Side-chain substitutions in a nanobody designed against a Phanerochaetaceae lectin

The target is a lectin from Phanerochaetaceae, with the sequence: MTYTISVRVQSDTRVQLVESSVWHYANGGTWNFSAAPDSFVLTMAGSGTSGMLRFQLPSGELFAIAVGIHNYAPWSGVAVDIGPSDTLQVVHKEFYAGGPRSSPTLKDSVGNSKSGLSAGVLYNDTESNDKSYKAVIAIVI

The starting binder is a nanobody, numbered sequentially along its chain: QVQLVESGGALVQPGGSLRLSCAASGFTFSNKNSRWYRQAPGKEREWVAGMTPIFGKPSYEDSVKGRFTISRDDARNTVYLQMNSLKPEDTAVYYCNVKYGRHYWGQGTQVTVSS

Here is the predicted structure of the unmutated complex.
């Protein structure tokens, strides 16, 4: 039971990927970076798996996005106003086990930082199917 | 010659309402990212509300959700911030911002919420 989430970056500014992570209980996951920085593909061996990407703006501002499968459905998250010490080892687990980002579970997500960065993950249902999902990471400053 | 002009700032009592306006010239607001910021005395300027077309719905900073509404009138080329249930902590200079190649800012309009 393999799931894929393909994310395409749509940004009005340059962004640099600075960290990636995968979270799973029993099934593995892997990011494919062959089309970076324009797109990224997360492959998951089952539900209950997610991945995160942490980006840096030219200003030095950091943010992160999450995509994953929960109860056999795609979800996303956005973390803004994070600092250099908020690595994905810290932030990724905050989406689980009652953490501060674990509720509500959202398909599409938007985060707005104090500086005015808007970042979102938007799934495209017309290009997605049961196990292969397409989404856009929209980054607007 | 892009220009943004804010208006509508005033002194109001707690619980009162104001509508701020940001009129634009030299470009159109439609399909642009427009935002309101505020700067309280002694603090950095911080984002309050925004309309970003790709996200579909307006977004708000947590402390103003349910009280403030951002909107746009394309015929008047004006962005609004409707501010209800005002509190003393809403006291600030409010700035309109748009990105059109670069960021443009208005001069700001003072909102004071005091008994």
């Amino acid at each position: 039971m393999t799931y894929t989430i393909s994310v395409r970056v749509q940004s009005d500014t340059r962004v640099q990927l600075v960290e990636s992570s995968v979270w799973h209980y029993a099934n593995g996951g892997t990011w494919n970076f062959s089309a970076a920085p324009d797109s990224f593909v997360l492959t998951m061996a089952g539900s209950g798996t997610s991945g995160m990407l942490r980006f840096q703006l030219p200003s030095g501002e950091l943010f992160a996005i999450a995509v994953g499968i929960h109860n056999y459905a795609p979800w996303s998250g956005v973390a803004v106003d994070i600092g250099p010490s908020d690595t994905l080892q810290v932030v990724h687990k905050e989406f689980y086990a009652g953490g501060p980002r674990s509720s509500p579970t959202l398909k599409d997500s938007v985060g707005n930082s104090k500086s005015g960065l808007s970042a979102g993950v938007l799934y495209n249902d017309t290009e997605s199917n049961d196990k292969s999902y397409k989404a856009v990471i929209a980054i607007v400053i | 010659q892009v220009q943004l002009v804010e208006s509508g700032g005033a002194l109001v009592q707690p619980g009162g309402s104001l509508r701020l306006s940001c009129a634009a010239s030299g470009f159109t607001f439609s399909n642009k990212n427009s935002r309101w910021y505020r700067q309280a005395p002694g603090k950095e300027r911080e984002w309050v509300a925004g309309m970003t077309p790709i996200f579909g719905k307006p977004s708000y900073e947590d402390s103003v959700k349910g009280r403030f509404t951002i909107s746009r009138d394309d015929a008047r080329n004006t962005v609004y911030l409707q501010m209800n249930s005002l509190k003393p902590e809403d006291t600030a200079v409010y700035y309109c911002n748009v990105k059109y190649g670069r960021h443009y800012w208005g001069q700001g309009t003072q909102v004071t919420v005091s008994s």

All structures and outcomes here are computed predictions, and no binding has been measured.

The first trial mutates the nanobody from R to F at position 35 and from K to P at position 99. R35, in CDR1, hydrogen-bonds to the backbone of lectin G116, V140 and I141, while K99, in CDR3, forms a salt bridge with lectin D12. The predicted effect is strongly negative, and the starting design remains the running best. The variant has no reliable placement on the lectin. Neither new side chain can reproduce those polar interactions, so either mutation could be responsible.

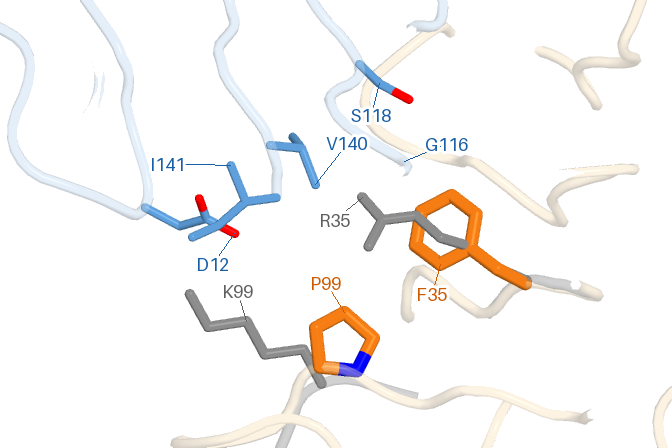
R to F at 35 and K to P at 99, overlaid on the earlier pose, with old side chains gray, new ones orange, and lectin D12, G116, V140 and I141 blue. The close-ups each come from a single predicted structure, whose polar contacts are dashed; the text follows the consensus of the predictions, so the two can differ.

Trial 2 changes K to R at position 99 and Y to D at position 100. K99 pairs with lectin D12, whereas its CDR3 neighbor Y100 makes no consistent contact. The variant is a better predicted binder and becomes the running best. R99 keeps the salt bridge and also rests against lectin I141, although nanobody H103 loses its hydrogen bond to the backbone of that residue. The broader guanidinium group may supply useful packing, but an indirect contribution from D100 cannot be excluded.

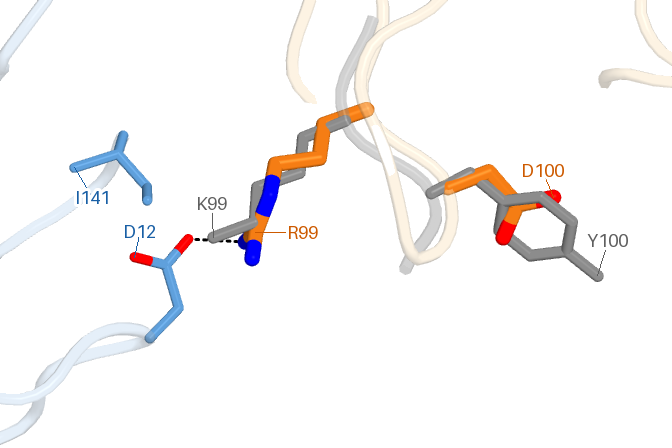
K to R at 99 and Y to D at 100, with lectin D12 and I141.

Trial 3 combines R to Q at position 35 with F to Q at position 55. R35 bonds to the lectin backbone, and F55, in CDR2, covers a patch of strand residues: lectin V110, S118, A119, G120, L122 and A138. This variant scores far below the running best. Its binding mode is uncertain, but glutamine has neither the reach and charge of arginine nor the nonpolar face of phenylalanine, so both sites may suffer.

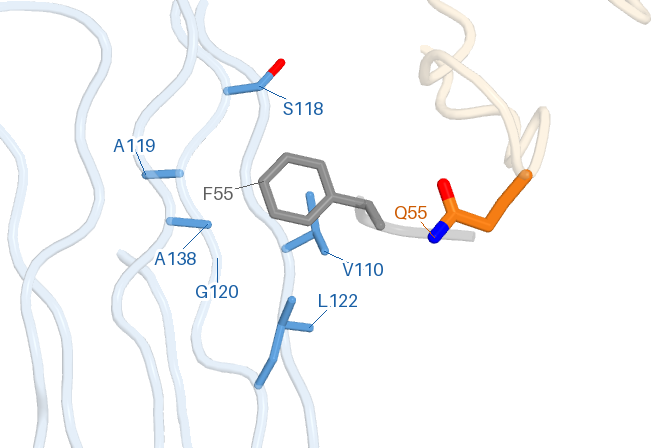
F to Q at 55, overlaid on the earlier pose near lectin V110, G120, L122 and A138.

In trial 4, the mutations are R to M at position 35 and T to F at position 52. R35 donates hydrogen bonds to the lectin backbone, and T52, in CDR2, touches lectin V140. Together they are predicted to destabilize the complex severely, and no dependable pose emerges. Methionine cannot donate those bonds, and a phenyl ring may be too large for position 52.

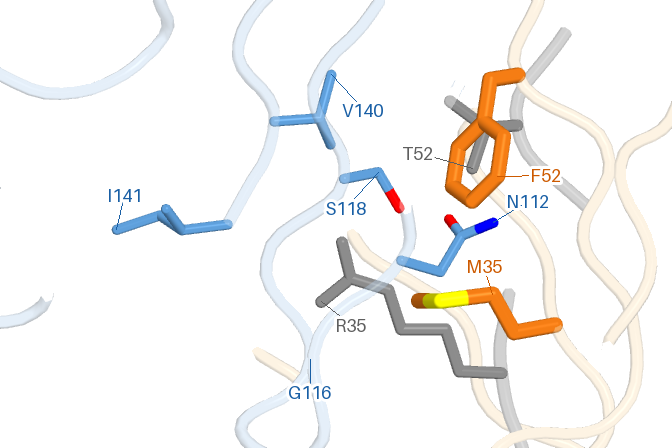
R to M at 35 and T to F at 52, with lectin N112, G116, V140 and I141.

Trial 5 makes a single mutation, T to I at position 52, where threonine lies against lectin V140. The predicted effect is positive, and I52 is carried forward. Isoleucine keeps that contact, while nanobody F55 now also reaches V140 and nanobody R35 gains a hydrogen bond to lectin S118. Like threonine, isoleucine branches at the beta carbon, but its wholly nonpolar side chain probably suits the valine better and may help seat nearby residues.

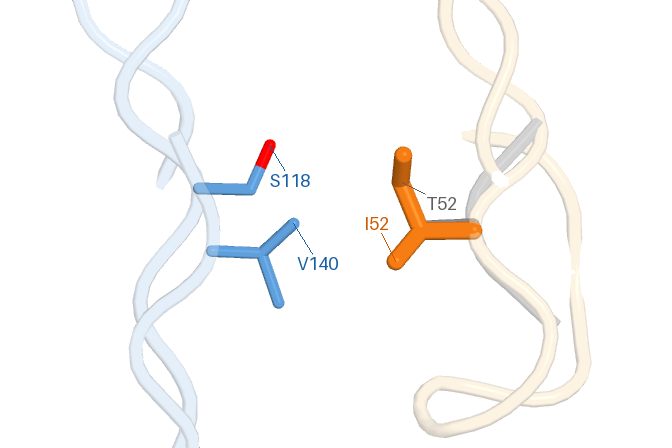
T to I at 52, beside lectin S118 and V140.

Trial 6 introduces N to F at position 33 and F to V at position 55. N33, in CDR1, only grazes lectin D12 and V140, while F55 spans the strand patch. The result is a much poorer predicted binder, whose position on the lectin is unresolved. Valine is probably too short to cover the patch, though the added bulk at 33 may also interfere.

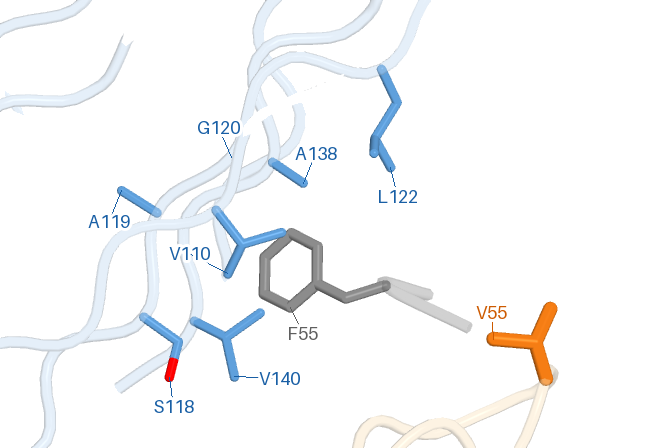
F to V at 55, overlaid on the earlier pose near lectin V110, L122, A138 and V140.

Trial 7 pairs I to S at position 52 with F to L at position 55, altering the residues that meet lectin V140 and the adjoining patch. The pair scores well below the running best and yields no trustworthy contacts. Serine offers little nonpolar surface, and leucine lacks a flat ring, so a loss of close packing is plausible at either position.

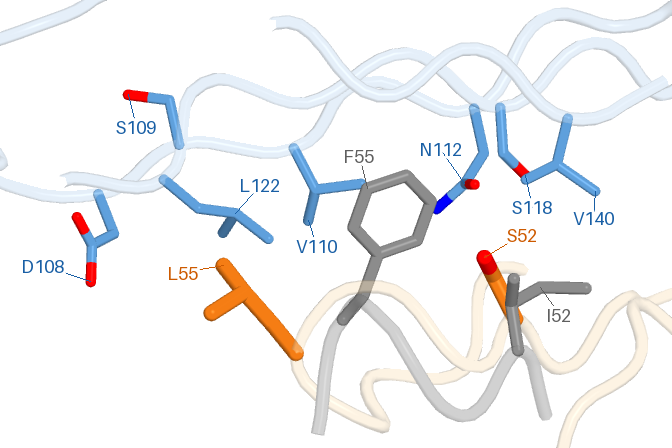
I to S at 52 and F to L at 55, with lectin V110, S118, L122 and V140.

Trial 8 changes P to V at position 53 and R to Y at position 99. P53, in CDR2, has no persistent contact. R99 touches lectin I141 and engages lectin D12 through a salt bridge and a hydrogen bond to its backbone. These mutations are predicted to stabilize the complex, and both enter the running best. Y99 retains only the packing against I141, and V53 makes no steady contact, so the salt bridge appears dispensable in this setting. The gain could come from aromatic packing, from freeing CDR2 of a proline, or from both.

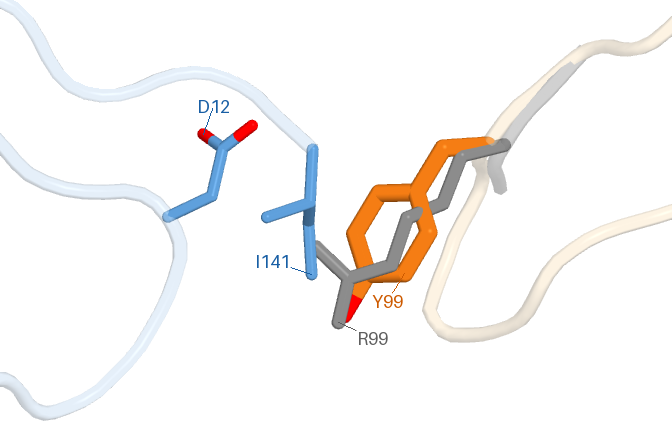
R to Y at 99, with lectin D12 and I141.

In trial 9, I to V at position 52 accompanies F to Y at position 55. Both original residues touch lectin V140, with F55 extending across the strand patch. The predicted effect is large and negative. V52 still meets V140, and Y55 hydrogen-bonds to the backbone of lectin S118, A119, G120 and A138. However, the ring no longer packs against A119, A138 or V140, and nanobody S59 loses its hydrogen bond to lectin N112. The new bonds may not repay the cost of burying a hydroxyl, although the smaller residue at 52 could share the blame.

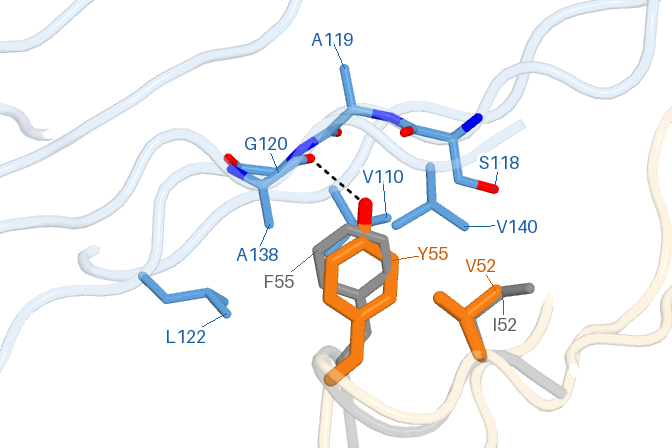
I to V at 52 and F to Y at 55, with lectin S118, A119, G120, A138 and V140.

Trial 10 tests I to K at position 52 and Y to F at position 99, whose side chains rest on lectin V140 and I141, respectively. The variant is a far poorer predicted binder and cannot be placed with confidence. A charge beside the nonpolar V140 seems a likelier cause than the missing hydroxyl at 99, but the trial does not separate them.

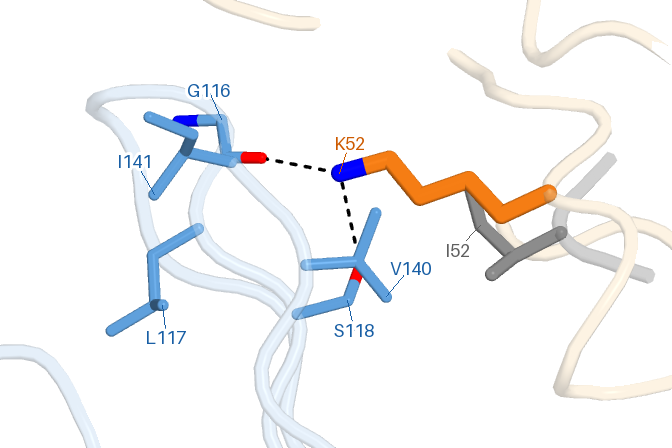
I to K at 52, near lectin G116, L117, S118 and V140.

Trial 11 makes I to L at position 52 and I to A at position 54. In CDR2, I52 contacts lectin V140, and I54 lies against lectin L122 and A138. A marked destabilization is predicted. Both new residues only brush the lectin, and nanobody R35 loses its hold on lectin I141. The nanobody's framework residue Y37 exchanges its bond to the backbone of lectin S115 for bonds to that of S113 and G116. Looser CDR2 packing thus seems to disturb other parts of the interface.

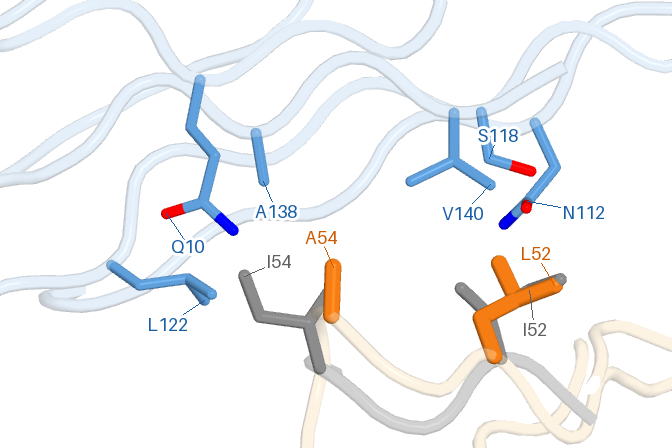
I to L at 52 and I to A at 54, with lectin N112, L122, A138 and V140.

Trial 12 combines R to M at position 35 with I to N at position 52. R35 bonds to lectin S118 and the nearby backbone, and I52 sits against lectin V140. The combination scores far below the running best, with no well-defined pose. It removes hydrogen-bond donors from a polar site and puts an amide at a nonpolar one, and either mismatch could explain the result.

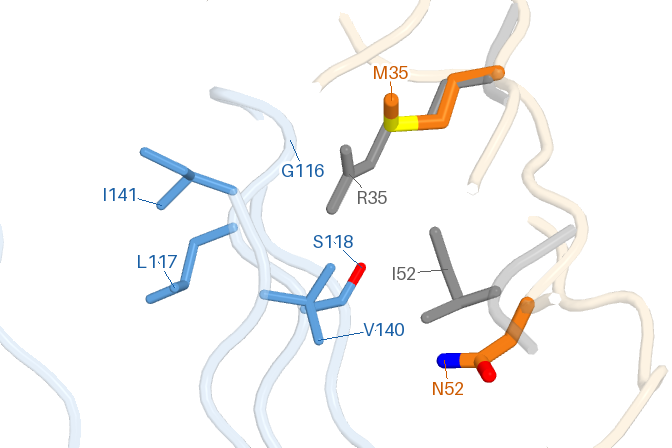
R to M at 35 and I to N at 52, overlaid on the earlier pose near lectin G116, S118, V140 and I141.

Trial 13 introduces I to T at position 52 and F to K at position 55, replacing the side chains on lectin V140 and the strand patch. The predicted effect is sharply negative, and the bound geometry is uncertain. Threonine at 52 supports a defined pose in earlier designs, which suggests that lysine on the largely nonpolar patch is the greater problem.

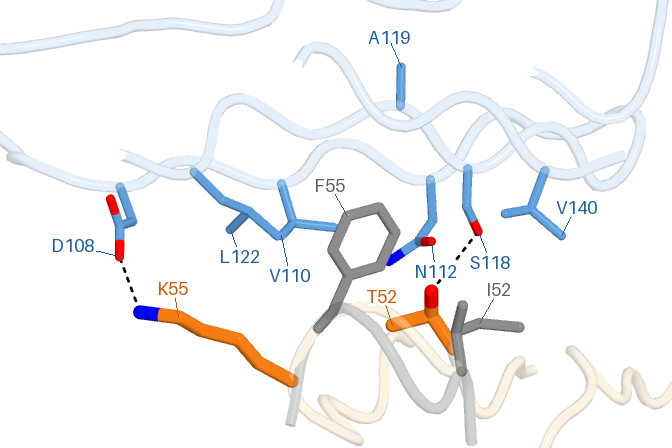
I to T at 52 and F to K at 55, with lectin D108, V110, L122 and V140.

In trial 14, the mutations are I to L at position 52 and P to T at position 58. I52 touches lectin V140, while P58, also in CDR2, has no regular partner. Predicted binding is much poorer. L52 only skims lectin N112, S118 and V140, and T58 finds no steady contact. Nanobody I54 trades lectin L122 for Q10, while nanobody Y37 and S59 lose, respectively, packing against lectin S115 and the bond to N112. Leucine fits loosely in both variants that carry it at 52, suggesting that shape matters there, though neither isolates it.

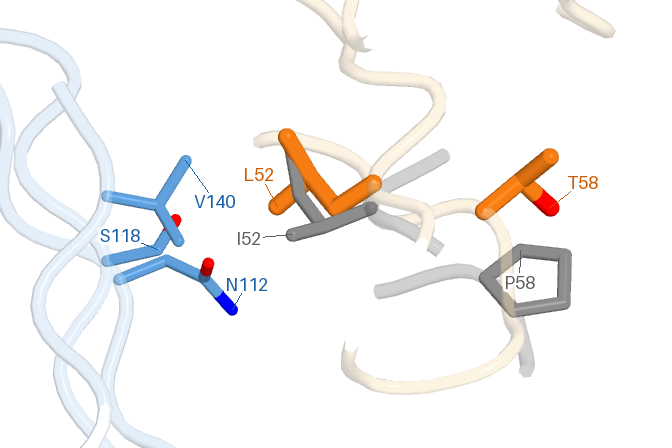
I to L at 52 and P to T at 58, with lectin N112, S118 and V140.

Trial 15 changes N to L at position 33 and I to S at position 52. Both original residues touch lectin V140, N33 only lightly. The mutations are predicted to destabilize the complex greatly, leaving no credible pose. Serine probably gives up the packing at 52, and leucine at 33 either fails to compensate or adds a penalty of its own.

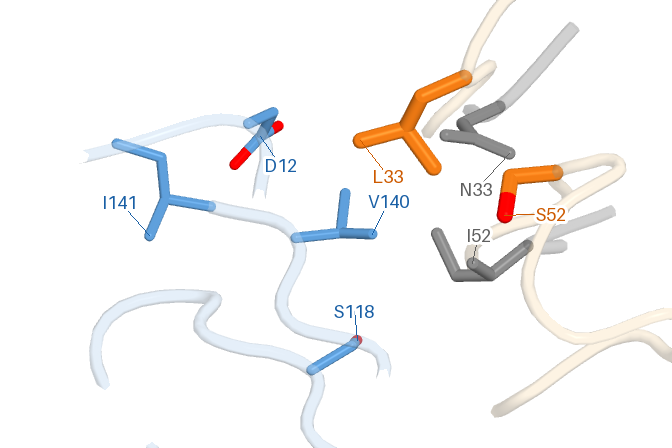
N to L at 33 and I to S at 52, with lectin D12, S118 and V140.

Trial 16 makes only F to N at position 55, where the ring covers the strand patch and lectin V140. The variant scores far below the running best. N55 contacts just lectin V110, and the nanobody shifts. Its N33 gains contacts with lectin S118 and V140, and its I52 with N112, but R35 loses its bonds to S118 and V140 and its packing against I141. This single mutation suggests that the ring both covers the patch and holds the nanobody where R35 can engage fully.

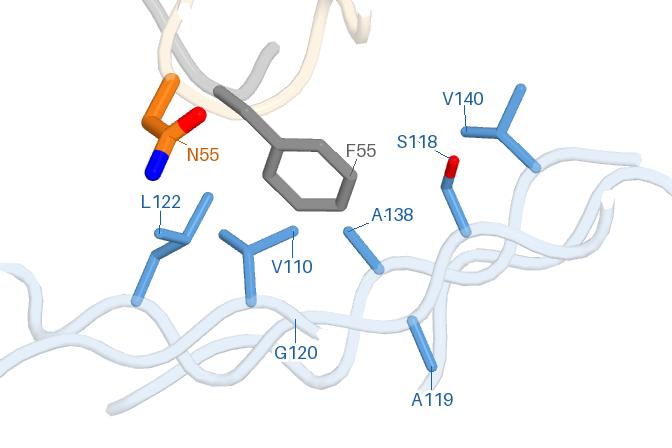
F to N at 55, with lectin V110, S118, L122, A138 and V140.

Trial 17 changes Y to L at position 99, where tyrosine leans on lectin I141. The predicted effect is negative, though less severe than in the preceding trial. L99 keeps that contact, but nanobody F55 no longer reaches lectin V140, and nanobody S59 loses its bond to lectin N112. Tyrosine may support the overall orientation better, although the local contacts do not show how.

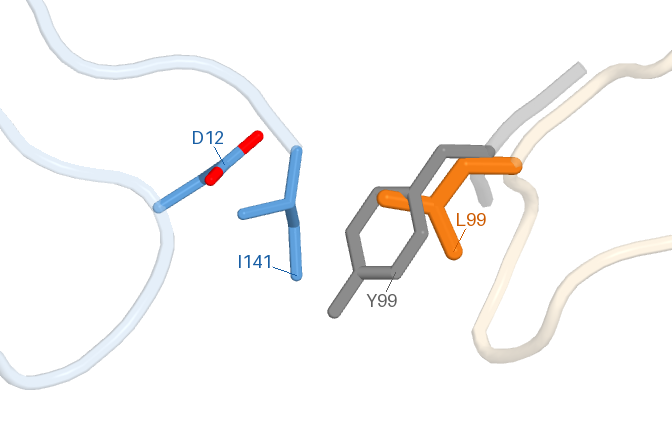
Y to L at 99, with lectin D12 and I141.

The best design overall is that of trial 8, which carries T to I at position 52, P to V at position 53, K to Y at position 99 and Y to D at position 100. It is a far better predicted binder than the starting nanobody, and its interface is modelled with confidence.

Its sequence is: QVQLVESGGALVQPGGSLRLSCAASGFTFSNKNSRWYRQAPGKEREWVAGMIVIFGKPSYEDSVKGRFTISRDDARNTVYLQMNSLKPEDTAVYYCNVYDGRHYWGQGTQVTVSS

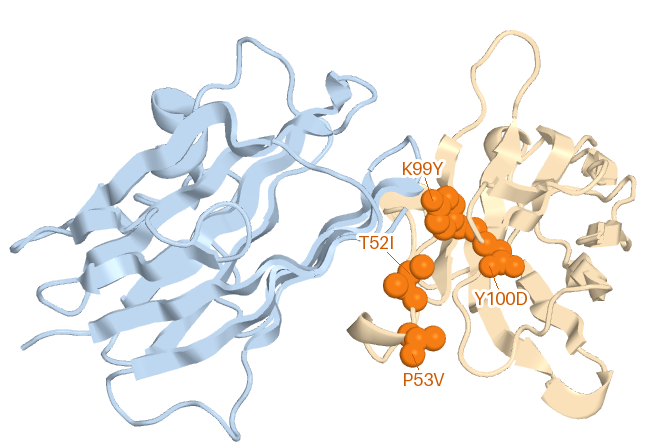
The final complex, with the lectin pale blue, the nanobody pale orange and the side chains that differ from the start as orange spheres.

Against this lectin, the predictions favor a closely fitted, nonpolar CDR2 beside a network of hydrogen bonds to the target backbone. In the nanobody, this means phenylalanine at 55 over the strand patch, isoleucine at 52 against lectin V140, and probably isoleucine at 54 against lectin L122 and A138. Arginine at 35 supplies bonds to lectin S118 and the backbone of G116, V140 and I141. Every variant lacking it fares much worse, although each also carries a second mutation. Nanobody Y37, W47 and S59 engage the lectin from N112 to G116, but alternatives to them are untested. At position 99, tyrosine is preferred to leucine against lectin I141, and a salt bridge to lectin D12 appears optional.

The predictions disfavor asparagine at 55 directly. On the less certain evidence of paired mutations, they also argue against other polar or aliphatic residues there, and even tyrosine, as well as polar, charged, bulky or differently branched side chains at 52. Neither extra hydrogen bonds nor hydrophobicity alone appears to substitute for a close fit to this surface.